How a nanobody holds a helical face of a Brachyspira thermonuclease family protein

The surface in question is mostly helical. One stretch of the target offers Y71, Y72, E75 and E76; another runs from E93 through S96, N97, Y100 and L101 to F104 and Q105. Beside them lie loop residues D65 to P68, and K77. So the binder meets aromatic and greasy patches, with a cluster of acids at E75 and E76. The target is a thermonuclease family protein from Brachyspira, and the sequence here may be one domain of it.

Target sequence: MDGDTISYNNNLYRFIGIDAPELEQVYGKEARDYVSNLIKNSDKVSMLVSSYDIFDRILCHVLIDDVPLAYYMIEEKLAKETVLKYGDNGFSEIASNIVYLSKFQGRRKFTDPARYRRENR

The binder is a nanobody, a single antibody domain that usually reaches its target through three loops, CDR1, CDR2 and CDR3. Residues are numbered straight along each chain.

Starting binder: EVQLVESGGGLVQAGGSLRLSCAASGSTFSRSFVGWYRQAPGKQRVVVASIGPSGSTNYSNSVKGRFTISRDNAKNTVYLQMNSLKPEDTAVYYCWLIGRNRGNYWGQGTQVTVSS

Predicted complex (target, then binder):
Amino acid sequence: MDGDTISYNNNLYRFIGIDAPELEQVYGKEARDYVSNLIKNSDKVSMLVSSYDIFDRILCHVLIDDVPLAYYMIEEKLAKETVLKYGDNGFSEIASNIVYLSKFQGRRKFTDPARYRRENR
Amino acid sequence: EVQLVESGGGLVQAGGSLRLSCAASGSTFSRSFVGWYRQAPGKQRVVVASIGPSGSTNYSNSVKGRFTISRDNAKNTVYLQMNSLKPEDTAVYYCWLIGRNRGNYWGQGTQVTVSS
């Protein structure tokens, strides 16, 4: 598991609108642990499913007590937004709020995870 | 639907302080991300500060160390304590709220004018 994926009931879920640092990347374990703690400490976890990707991962927004997990990840600077590059995945209000929350300068600095993956195969 | 009402703006001399308030109605405030944007004349609206449901805060670099955002969930209110004010802080300050997967909400704004 990392900060933008979870496994549950033999399904892999990929959080849309954000890209968290890889586990071996700076803040990667912090992002994973933060997601785990949000889920553990919630009363209700639900999902808004968009689609499946070519790796059979479920592309979704996870809701922590009815609040999108992506909002927490962006606010904490434990993920970078991907909405401007890849679009809203069918959830325009959540996507616009992700962009809105992402306007603060980051207090956690890490290489864009897509670039990191490309450079560290 | 959420309504947001700002107060506390006004005219203040450089080096002075103001406290802005934003009262929210019609929603579950305690699960909301709330904060402040500002818009100076002829410029785009820019971020100032935010506070999340867990109390996590973010600030623009231009206000760090001078401004403090806080929330009182019992009163459904977010505050912005603005210290060491500068003329460049002159703007209309807008409260905003983001919560569940609903859209975002804005107040009508409150004018802050900092004279040199």
């Amino acid at each position: 598991m990392d900060g933008d994926t979870i496994s549950y009931n033999n399904n892999l879920y990929r959080f849309i609108g954000i890209d968290a640092p890889e586990l071996e990347q700076v803040y990667g374990k912090e992002a994973r642990d933060y997601v785990s703690n949000l889920i553990k400490n919630s009363d209700k976890v639900s999902m808004l499913v968009s689609s499946y990707d070519i790796f059979d991962r479920i592309l979704c927004h996870v809701l922590i007590d009815d609040v999108p997990l992506a909002y927490y990840m962006i606010e904490e600077k434990l993920a970078k937004e991907t909405v401007l590059k890849y679009g809203d995945n069918g959830f325009s209000e959540i996507a616009s709020n992700i962009v809105y929350l992402s306007k603060f300068q980051g207090r956690r600095k890490f290489t864009d995870p897509a670039r990191y993956r490309r450079e560290n195969r | 639907e959420v309504q947001l009402v700002e107060s506390g703006g006004g005219l203040v001399q450089a080096g002075g302080s103001l406290r802005l308030s934003c009262a929210a109605s019609g929603s579950t405030f305690s699960r909301s991300f709330v904060g402040w944007y500002r818009q100076a004349p002829g410029k785009q609206r820019v971020v100032v500060a935010s506070i999340g449901p867990s109390g996590s805060t973010n600030y623009s670099n231009s206000v760090k160390g001078r401004f403090t955002i806080s929330r009182d969930n019992a009163k459904n209110t977010v505050y912005l304590q603005m210290n060491s004010l500068k003329p460049e802080d002159t703007a209309v300050y807008y409260c905003w709220l983001i919560g569940r997967n609903r859209g975002n909400y804005w107040g009508q704004g409150t004018q802050v004018t900092v004279s040199s």

All the structures and outcomes below are computed predictions; none has been measured in a laboratory.

In the starting model, the binder's F33 (CDR1) rests against Y71, Y72, E75 and L101 of the target. In CDR2, S50 and N58 hydrogen-bond to E75, S56 does so to E76, and P53 leans on Y72. In CDR3, W96 and I98 fill the greasy ground around the target's L101, while R100 forms a salt bridge with D66. This design is the first reference. Each variant is built on the current reference and compared with it, and replaces it only if predicted to bind better.

Is binding to the target preserved in the I51L variant, a swap in the middle of CDR2? No, the prediction is that it's greatly reduced. I51 only grazes the target's E75, and with L51 the model no longer finds a placement it trusts. Isoleucine and leucine are equally greasy and equal in size, but they branch at different points, so the shape of this spot may matter. The contacts alone don't explain so large a drop. The reference stays as it was.

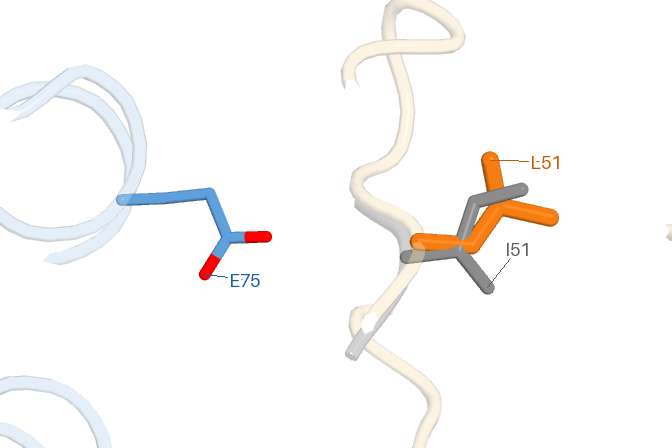
Close-up of I51L near the target's E75, with the old side chain gray, the new one orange and the target residue blue. The close-ups each come from a single predicted structure, whose polar contacts are dashed; a bond that most other predictions lack is treated as absent in the text.

Would N101L, in CDR3, likely compromise the hold of the binder on the target? Unlikely; the hold is predicted to tighten. N101 made only light contact with D66, P68, Y71 and E93. The binder's new L101 sits firmly against L48, L63, P68 and I94 of the target, a largely greasy group that plausibly suits leucine better than polar asparagine. Elsewhere, S54 gains a hydrogen bond to E76 and W96 one to Y100, while the backbone of R102 loses its bond to N97. L101 is carried forward in the new reference.

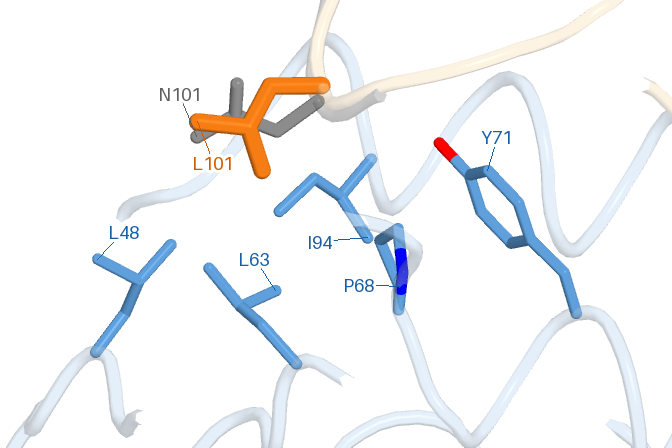
Close-up of N101L with the target's L48, L63, P68, Y71 and I94.

I hope you don't mind my asking, but does the pair T28I and L101N, one swap in CDR1 and one returning CDR3 to asparagine, reduce how well the binder holds onto the target? Yes, the predicted hold is reduced. Residue 28 has no steady target contact before or after. N101 keeps P68 and I94 but gives up L48 and L63. The hydrogen bonds from S54 to E76 and W96 to Y100 go too, as does W96's packing on F104, though G103's backbone regains a bond to E93. Losing greasy contact at 101 is a likely part of the story, but the pair can't be split here. The reference keeps T28 and L101.

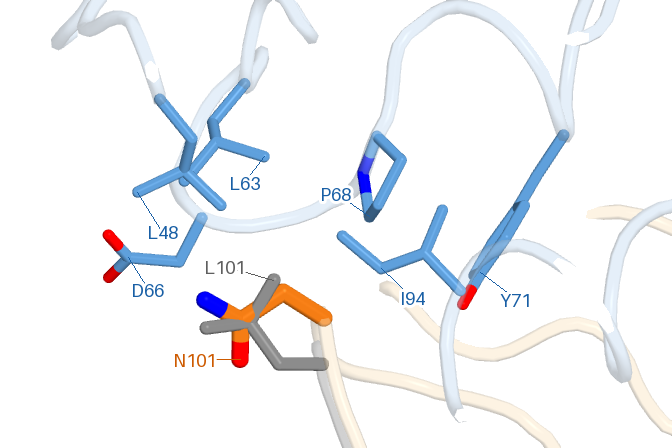
Close-up of L101N with the target's L48, L63, D66, P68, Y71 and I94.

Is binding better after G52S in CDR2, or not? Not; it's predicted to be far worse. In the reference, the backbone of G52 hydrogen-bonds to the target's E75. With S52 the model can't place the binder with confidence. Glycine has no side chain, so even a small one may crowd this spot. G52 stays.

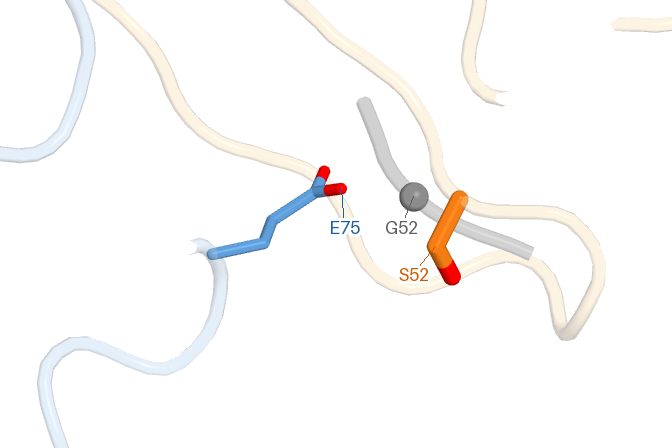
Close-up of G52S with the target's E75.

Is I51L likely to strengthen binding now that the reference carries L101? No, it probably weakens it, and by a large margin in the prediction. I51 still only brushes E75, and L51 again leaves the model without a reliable pose. The better CDR3 doesn't rescue the swap, and the contacts still don't say why. I51 remains in the reference.

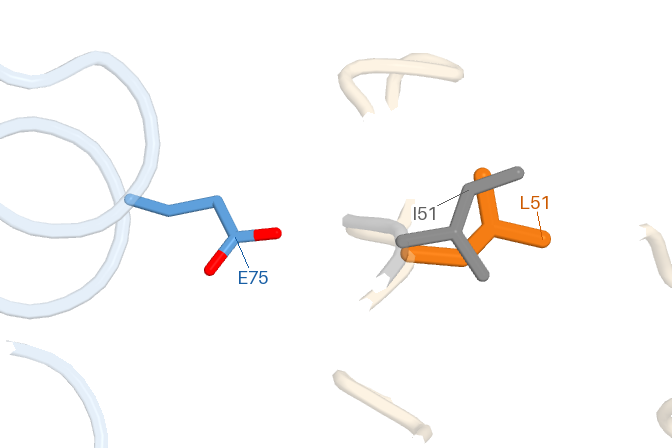
Close-up of I51L, on the reference carrying L101, with the target's E75.

Is binding to the target preserved in the N58M variant, at the far end of CDR2? No, it's predicted to be far weaker. The side chain of N58 hydrogen-bonds to E75, including its backbone, and to K77, and it also lies against F104. Methionine could still offer greasy contact, but its side chain is a poor hydrogen-bonding partner, which may be why no dependable placement survives. The reference is unchanged.

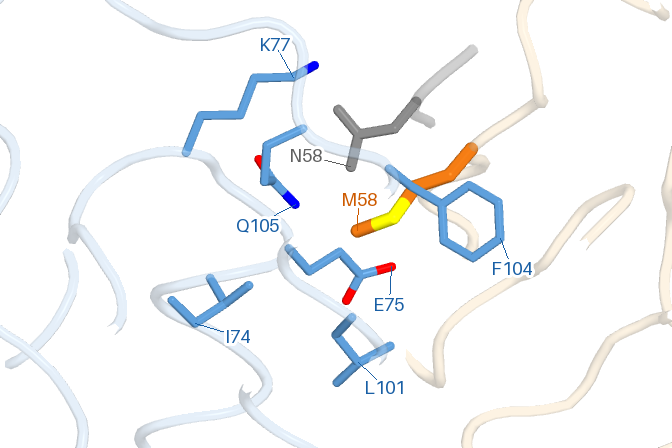
Close-up of N58M with the target's I74, E75, K77, L101, F104 and Q105.

Would S56F, also in CDR2, likely compromise the hold of the binder on the target? Yes, the model expects a weaker hold. S56 had only a light touch on E75 and E76; F56 gains real packing against both and against R108. Yet N58 loses hydrogen bonds to E75 and K77, and R100 loses its packing on D66. The added bulk probably doesn't repay those losses. S56 stays in place.

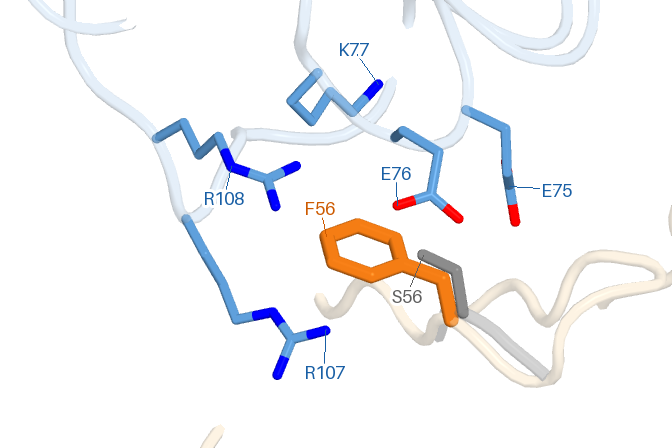
Close-up of S56F with the target's E75, E76, K77, R107 and R108.

I hope you don't mind my asking, but does S54A in CDR2 reduce how well the binder holds onto the target? Yes, the hold is reduced in the prediction. S54 hydrogen-bonds to E76, and alanine, lacking the hydroxyl, has no steady contact at all. W96 also loses its bond to Y100, and I98 its packing on Y100 and the target's L101. The missing hydroxyl is a reasonable first cause, though the shifts in CDR3 are less easily explained. The reference retains S54.

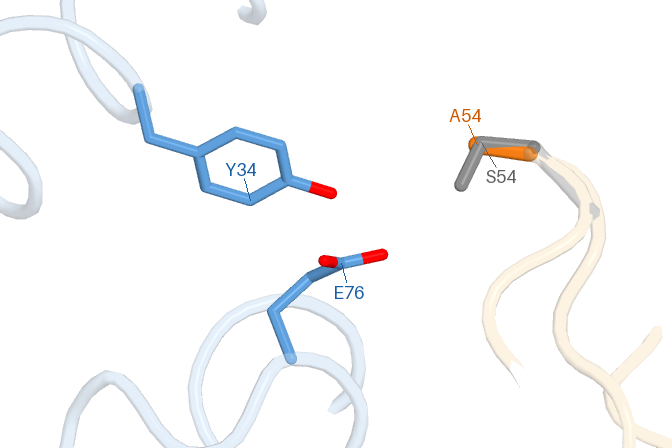
Close-up of S54A with the target's Y34 and E76.

Is binding better after S56D, or not? Not; the variant is predicted to be far worse. S56 sits lightly beside E75 and E76. Aspartate brings a negative charge towards two residues that are already negative, so repulsion is a likely reason that the model finds no trustworthy pose. Serine is kept here.

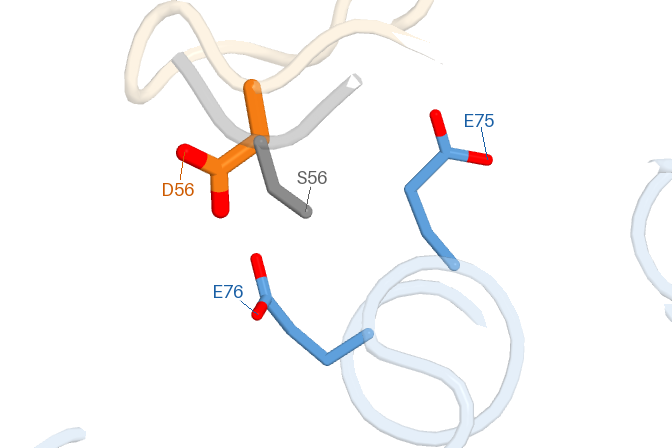
Close-up of S56D with the target's E75 and E76.

Is the pair F33Y and N58H, in CDR1 and CDR2, likely to strengthen binding? No, it probably weakens it, and the predicted drop is large. F33 packs on Y71, Y72 and E75; N58 has its hydrogen bonds to E75 and K77 and its contact with F104. With both changed, no placement is convincing. Tyrosine adds a polar hydroxyl to a ring in a mostly aromatic pocket, and histidine is bulkier than asparagine, but this variant can't say which swap does the harm. Neither is adopted.

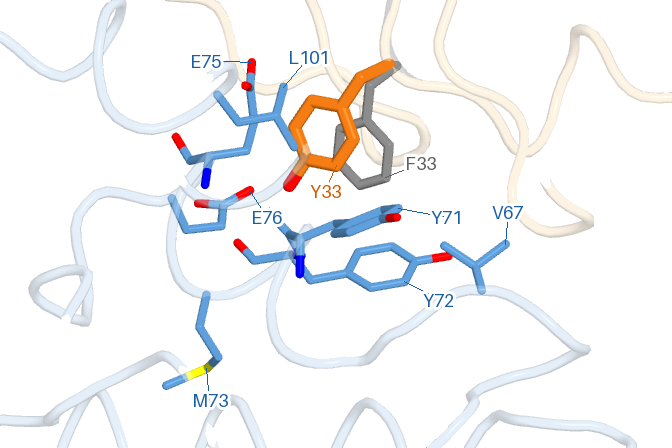
Close-up of F33Y, laid onto the earlier design's pose, with the target's V67, Y71, Y72, M73, E75, E76 and L101.

Is binding to the target preserved in the variant with G52P in CDR2 and L101F in CDR3? No, the model has it greatly reduced. G52 offers its backbone bond to E75, and the binder's L101 packs on L48, L63, P68 and I94. Neither F101 nor P52 appears in a pose worth trusting. Like the serine tried earlier, proline puts a side chain where glycine has none, so crowding at 52 could be enough. Whether phenylalanine at 101 would do on its own remains open. The reference holds on to G52 and L101.

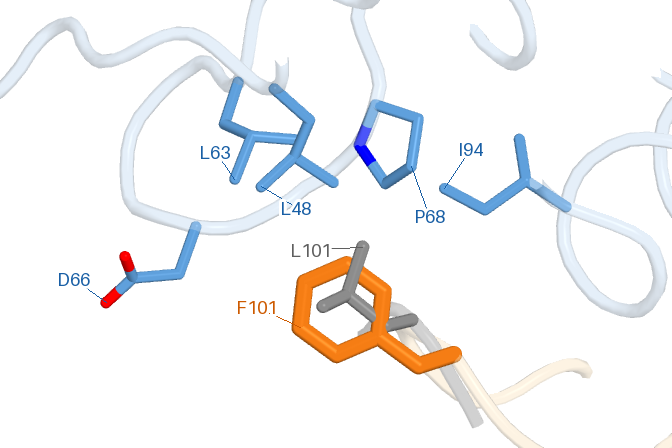
Close-up of L101F with the target's L48, L63, D66, P68 and I94.

Would P53L in CDR2 together with R100P in CDR3 likely compromise the hold of the binder on the target? Yes, severely, according to the prediction. P53 leans on Y72 and R100 lies against D66, and with both replaced the model loses confidence in the pose. Proline at 100 takes away a positive charge near an acid, which is a plausible cost, but the two swaps are tangled together. Both original residues stay.

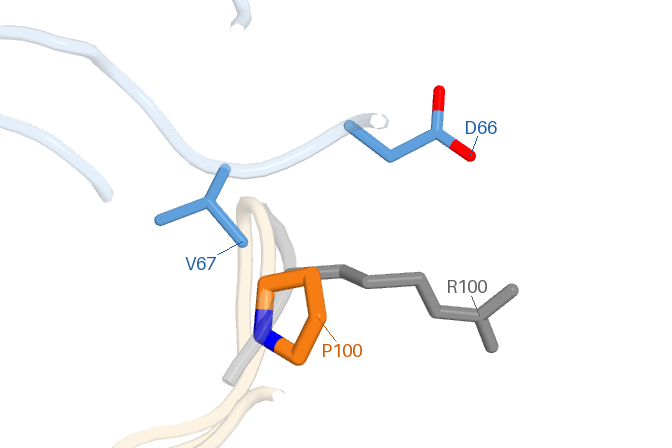
Close-up of R100P with the target's D66 and V67.

I hope you don't mind my asking, but does P53L alone reduce how well the binder holds onto the target? Yes, the predicted hold is far weaker. So this swap is damaging without any help from R100P, whose own effect stays unknown. P53 packs on the target's Y72, and L53 leaves no reliable placement. Leucine is greasy too, so lost greasiness is hardly the answer; proline's stiffness may be what CDR2 needs. P53 remains.

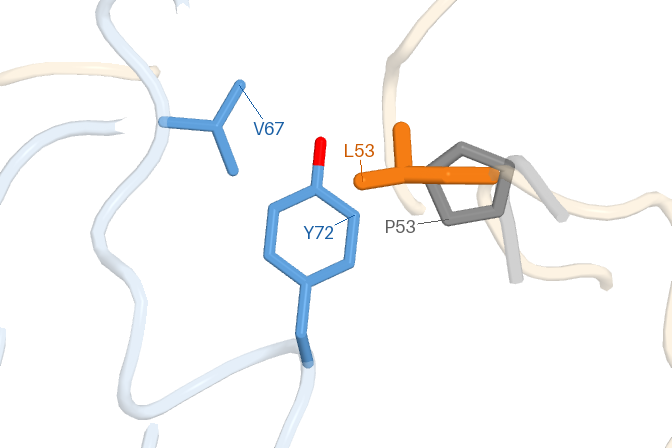
Close-up of P53L with the target's V67 and Y72.

Is binding better after S50K and N58E, both in CDR2, or not? Not; it's predicted to be worse. S50 gives up its hydrogen bond to E75 for a lysine close to K77, where like charges should repel. E58 keeps packing on F104 but has none of N58's hydrogen bonds. In CDR3, W96 and I98 let go of Y100, although N104 gains packing there. Unfavorable charge is a fair inference, but the blame can't be divided between the swaps. The reference keeps S50 and N58.

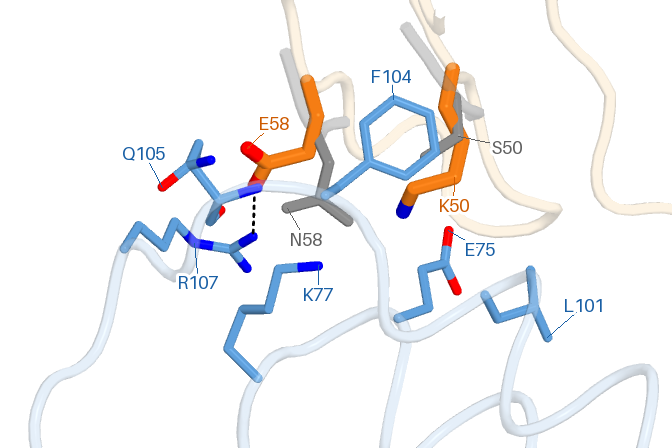
Close-up of N58E and S50K with the target's E75, K77, L101, F104, Q105 and R107.

Is N58G likely to strengthen binding? No, it probably weakens it, with a large predicted loss. Glycine removes the whole side chain, and with it the means to bond to E75 and K77 or to rest on F104. The model then has no pose it can stand behind, which fits the idea that asparagine's side chain does real work here. N58 stays.

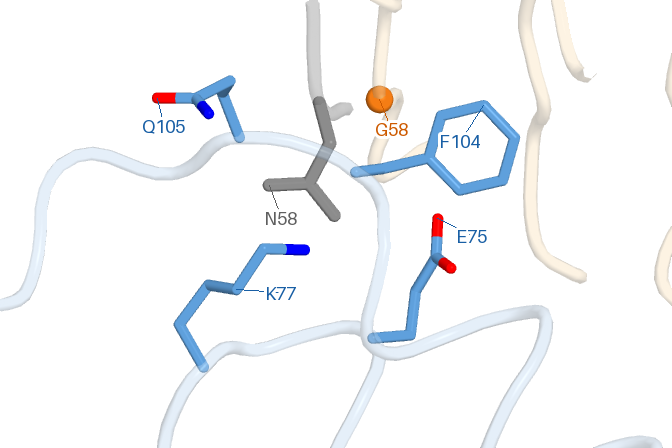
Close-up of N58G with the target's E75, K77, F104 and Q105.

Is binding to the target preserved in the G99S variant, in CDR3? No, it's predicted to be reduced. G99 only skims V67, P68 and Y71, and S99 has no steady contact. Next to it, I98 loses its packing on Y100. The serine may disturb the loop, but these small changes explain the result only in part. The reference keeps glycine here.

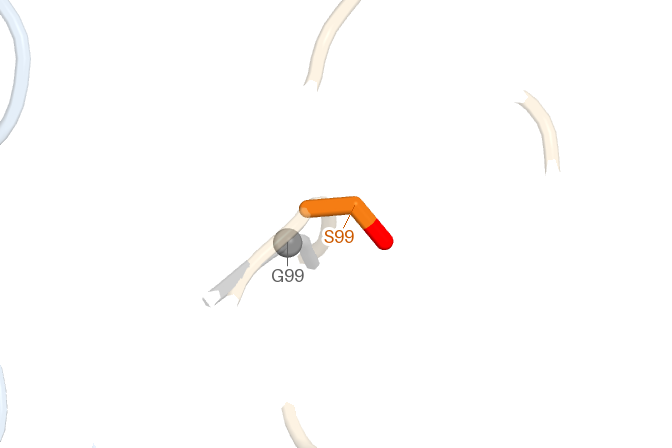
Close-up of G99S, where no target residue is close enough to be drawn.

Would I98Q, in CDR3, likely compromise the hold of the binder on the target? Yes, and the predicted loss is large. I98 packs among Y71, N97, Y100 and L101 of the target. Glutamine is similar in length but polar, so it probably pays a price for being buried against these mostly greasy and aromatic neighbors. The model reaches no firm pose, and I98 is retained.

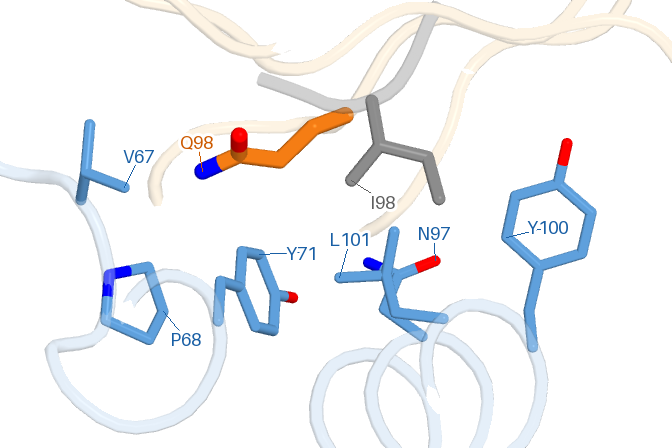
Close-up of I98Q with the target's V67, P68, Y71, N97, Y100 and L101.

I hope you don't mind my asking, but does N104R, late in CDR3, reduce how well the binder holds onto the target? No, the hold is predicted to become firmer. N104 had little more than a glancing touch on N97. R104 hydrogen-bonds to S96 and N97 and packs on Y100, while W106 gives up its own packing on Y100. Arginine's longer, polar side chain plausibly reaches partners that asparagine can't. The reference now carries R104 as well as L101.

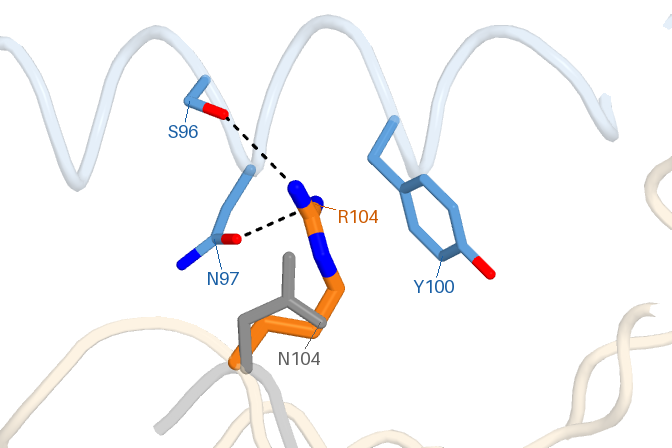
Close-up of N104R with the target's S96, N97 and Y100.

Is binding better after T28D in CDR1 and G99P in CDR3, or not? Better, yes, in the prediction. Neither new residue has a steady target contact. Elsewhere, F33 gains packing on the target's L101 and R100 on V67, but G52's backbone bond to E75 and S54's bond to E76 are lost. Proline may stiffen the CDR3 loop, but that is a guess: the contacts don't settle the matter, and the two swaps aren't separated. Both are carried forward.

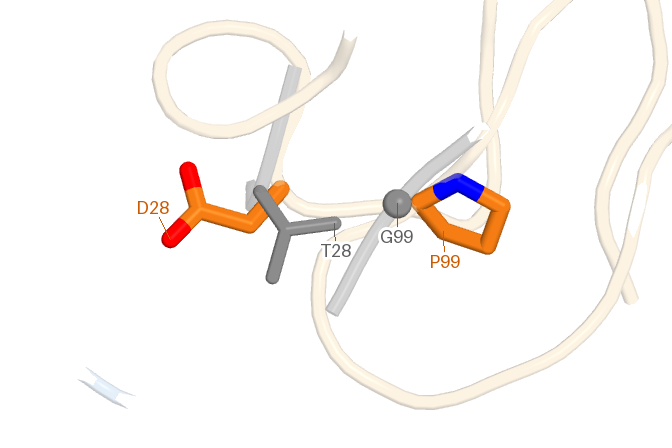
Close-up of G99P and T28D, where no target residue is close enough to be drawn.

That last variant is the best design overall, predicted to bind far better than the start. It differs by T28D, G99P, N101L and N104R, and confidence in its modelled interface is moderate.

Final binder: EVQLVESGGGLVQAGGSLRLSCAASGSDFSRSFVGWYRQAPGKQRVVVASIGPSGSTNYSNSVKGRFTISRDNAKNTVYLQMNSLKPEDTAVYYCWLIPRLRGRYWGQGTQVTVSS

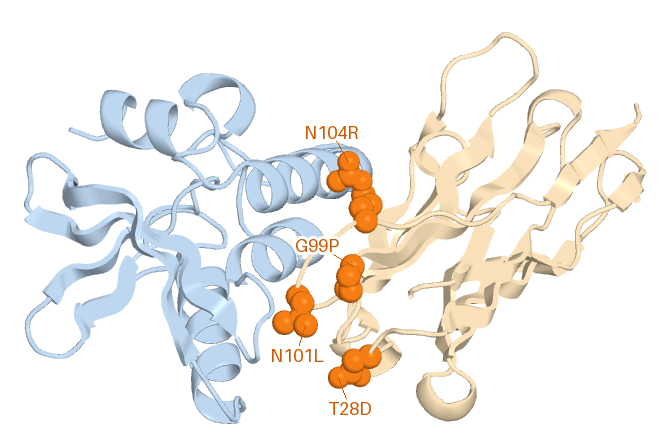
The whole final complex, with the target pale blue, the binder pale orange and the side chains that differ from the start shown as orange spheres.

So what does this target seem to want from a binder? The predictions favor a precise, mostly uncharged CDR2 over the acids at E75 and E76. Position 58 needs asparagine's hydrogen bonds to E75 and K77: methionine and glycine fail alone, and histidine and glutamate fail in pairs. I51, G52 and P53 tolerate none of the swaps tried, so their shape is best left alone. At 56, small and neutral serine beats both bulky phenylalanine and acidic aspartate. S54's hydroxyl seems to help, yet the final design does without its bond to E76. Lysine at 50, near K77, is best avoided, though it was tried only alongside N58E.

Around Y71, Y100 and the target's L101, the predictions favor greasy and aromatic side chains: F33, W96 and I98, with polar glutamine at 98 a clear loss. At 101 leucine is preferred to asparagine, although in the final model its main contact is D66 rather than the greasy group it first met. At 104, a long arginine suits S96, N97 and Y100. R31 and R100 sit near the acids D65 and D66, where positive charge makes sense, but no swap tests either one alone. Finally, proline at 99 and aspartate at 28 help as a pair, a reminder that a residue can matter without touching the target, and that the reason may stay unclear.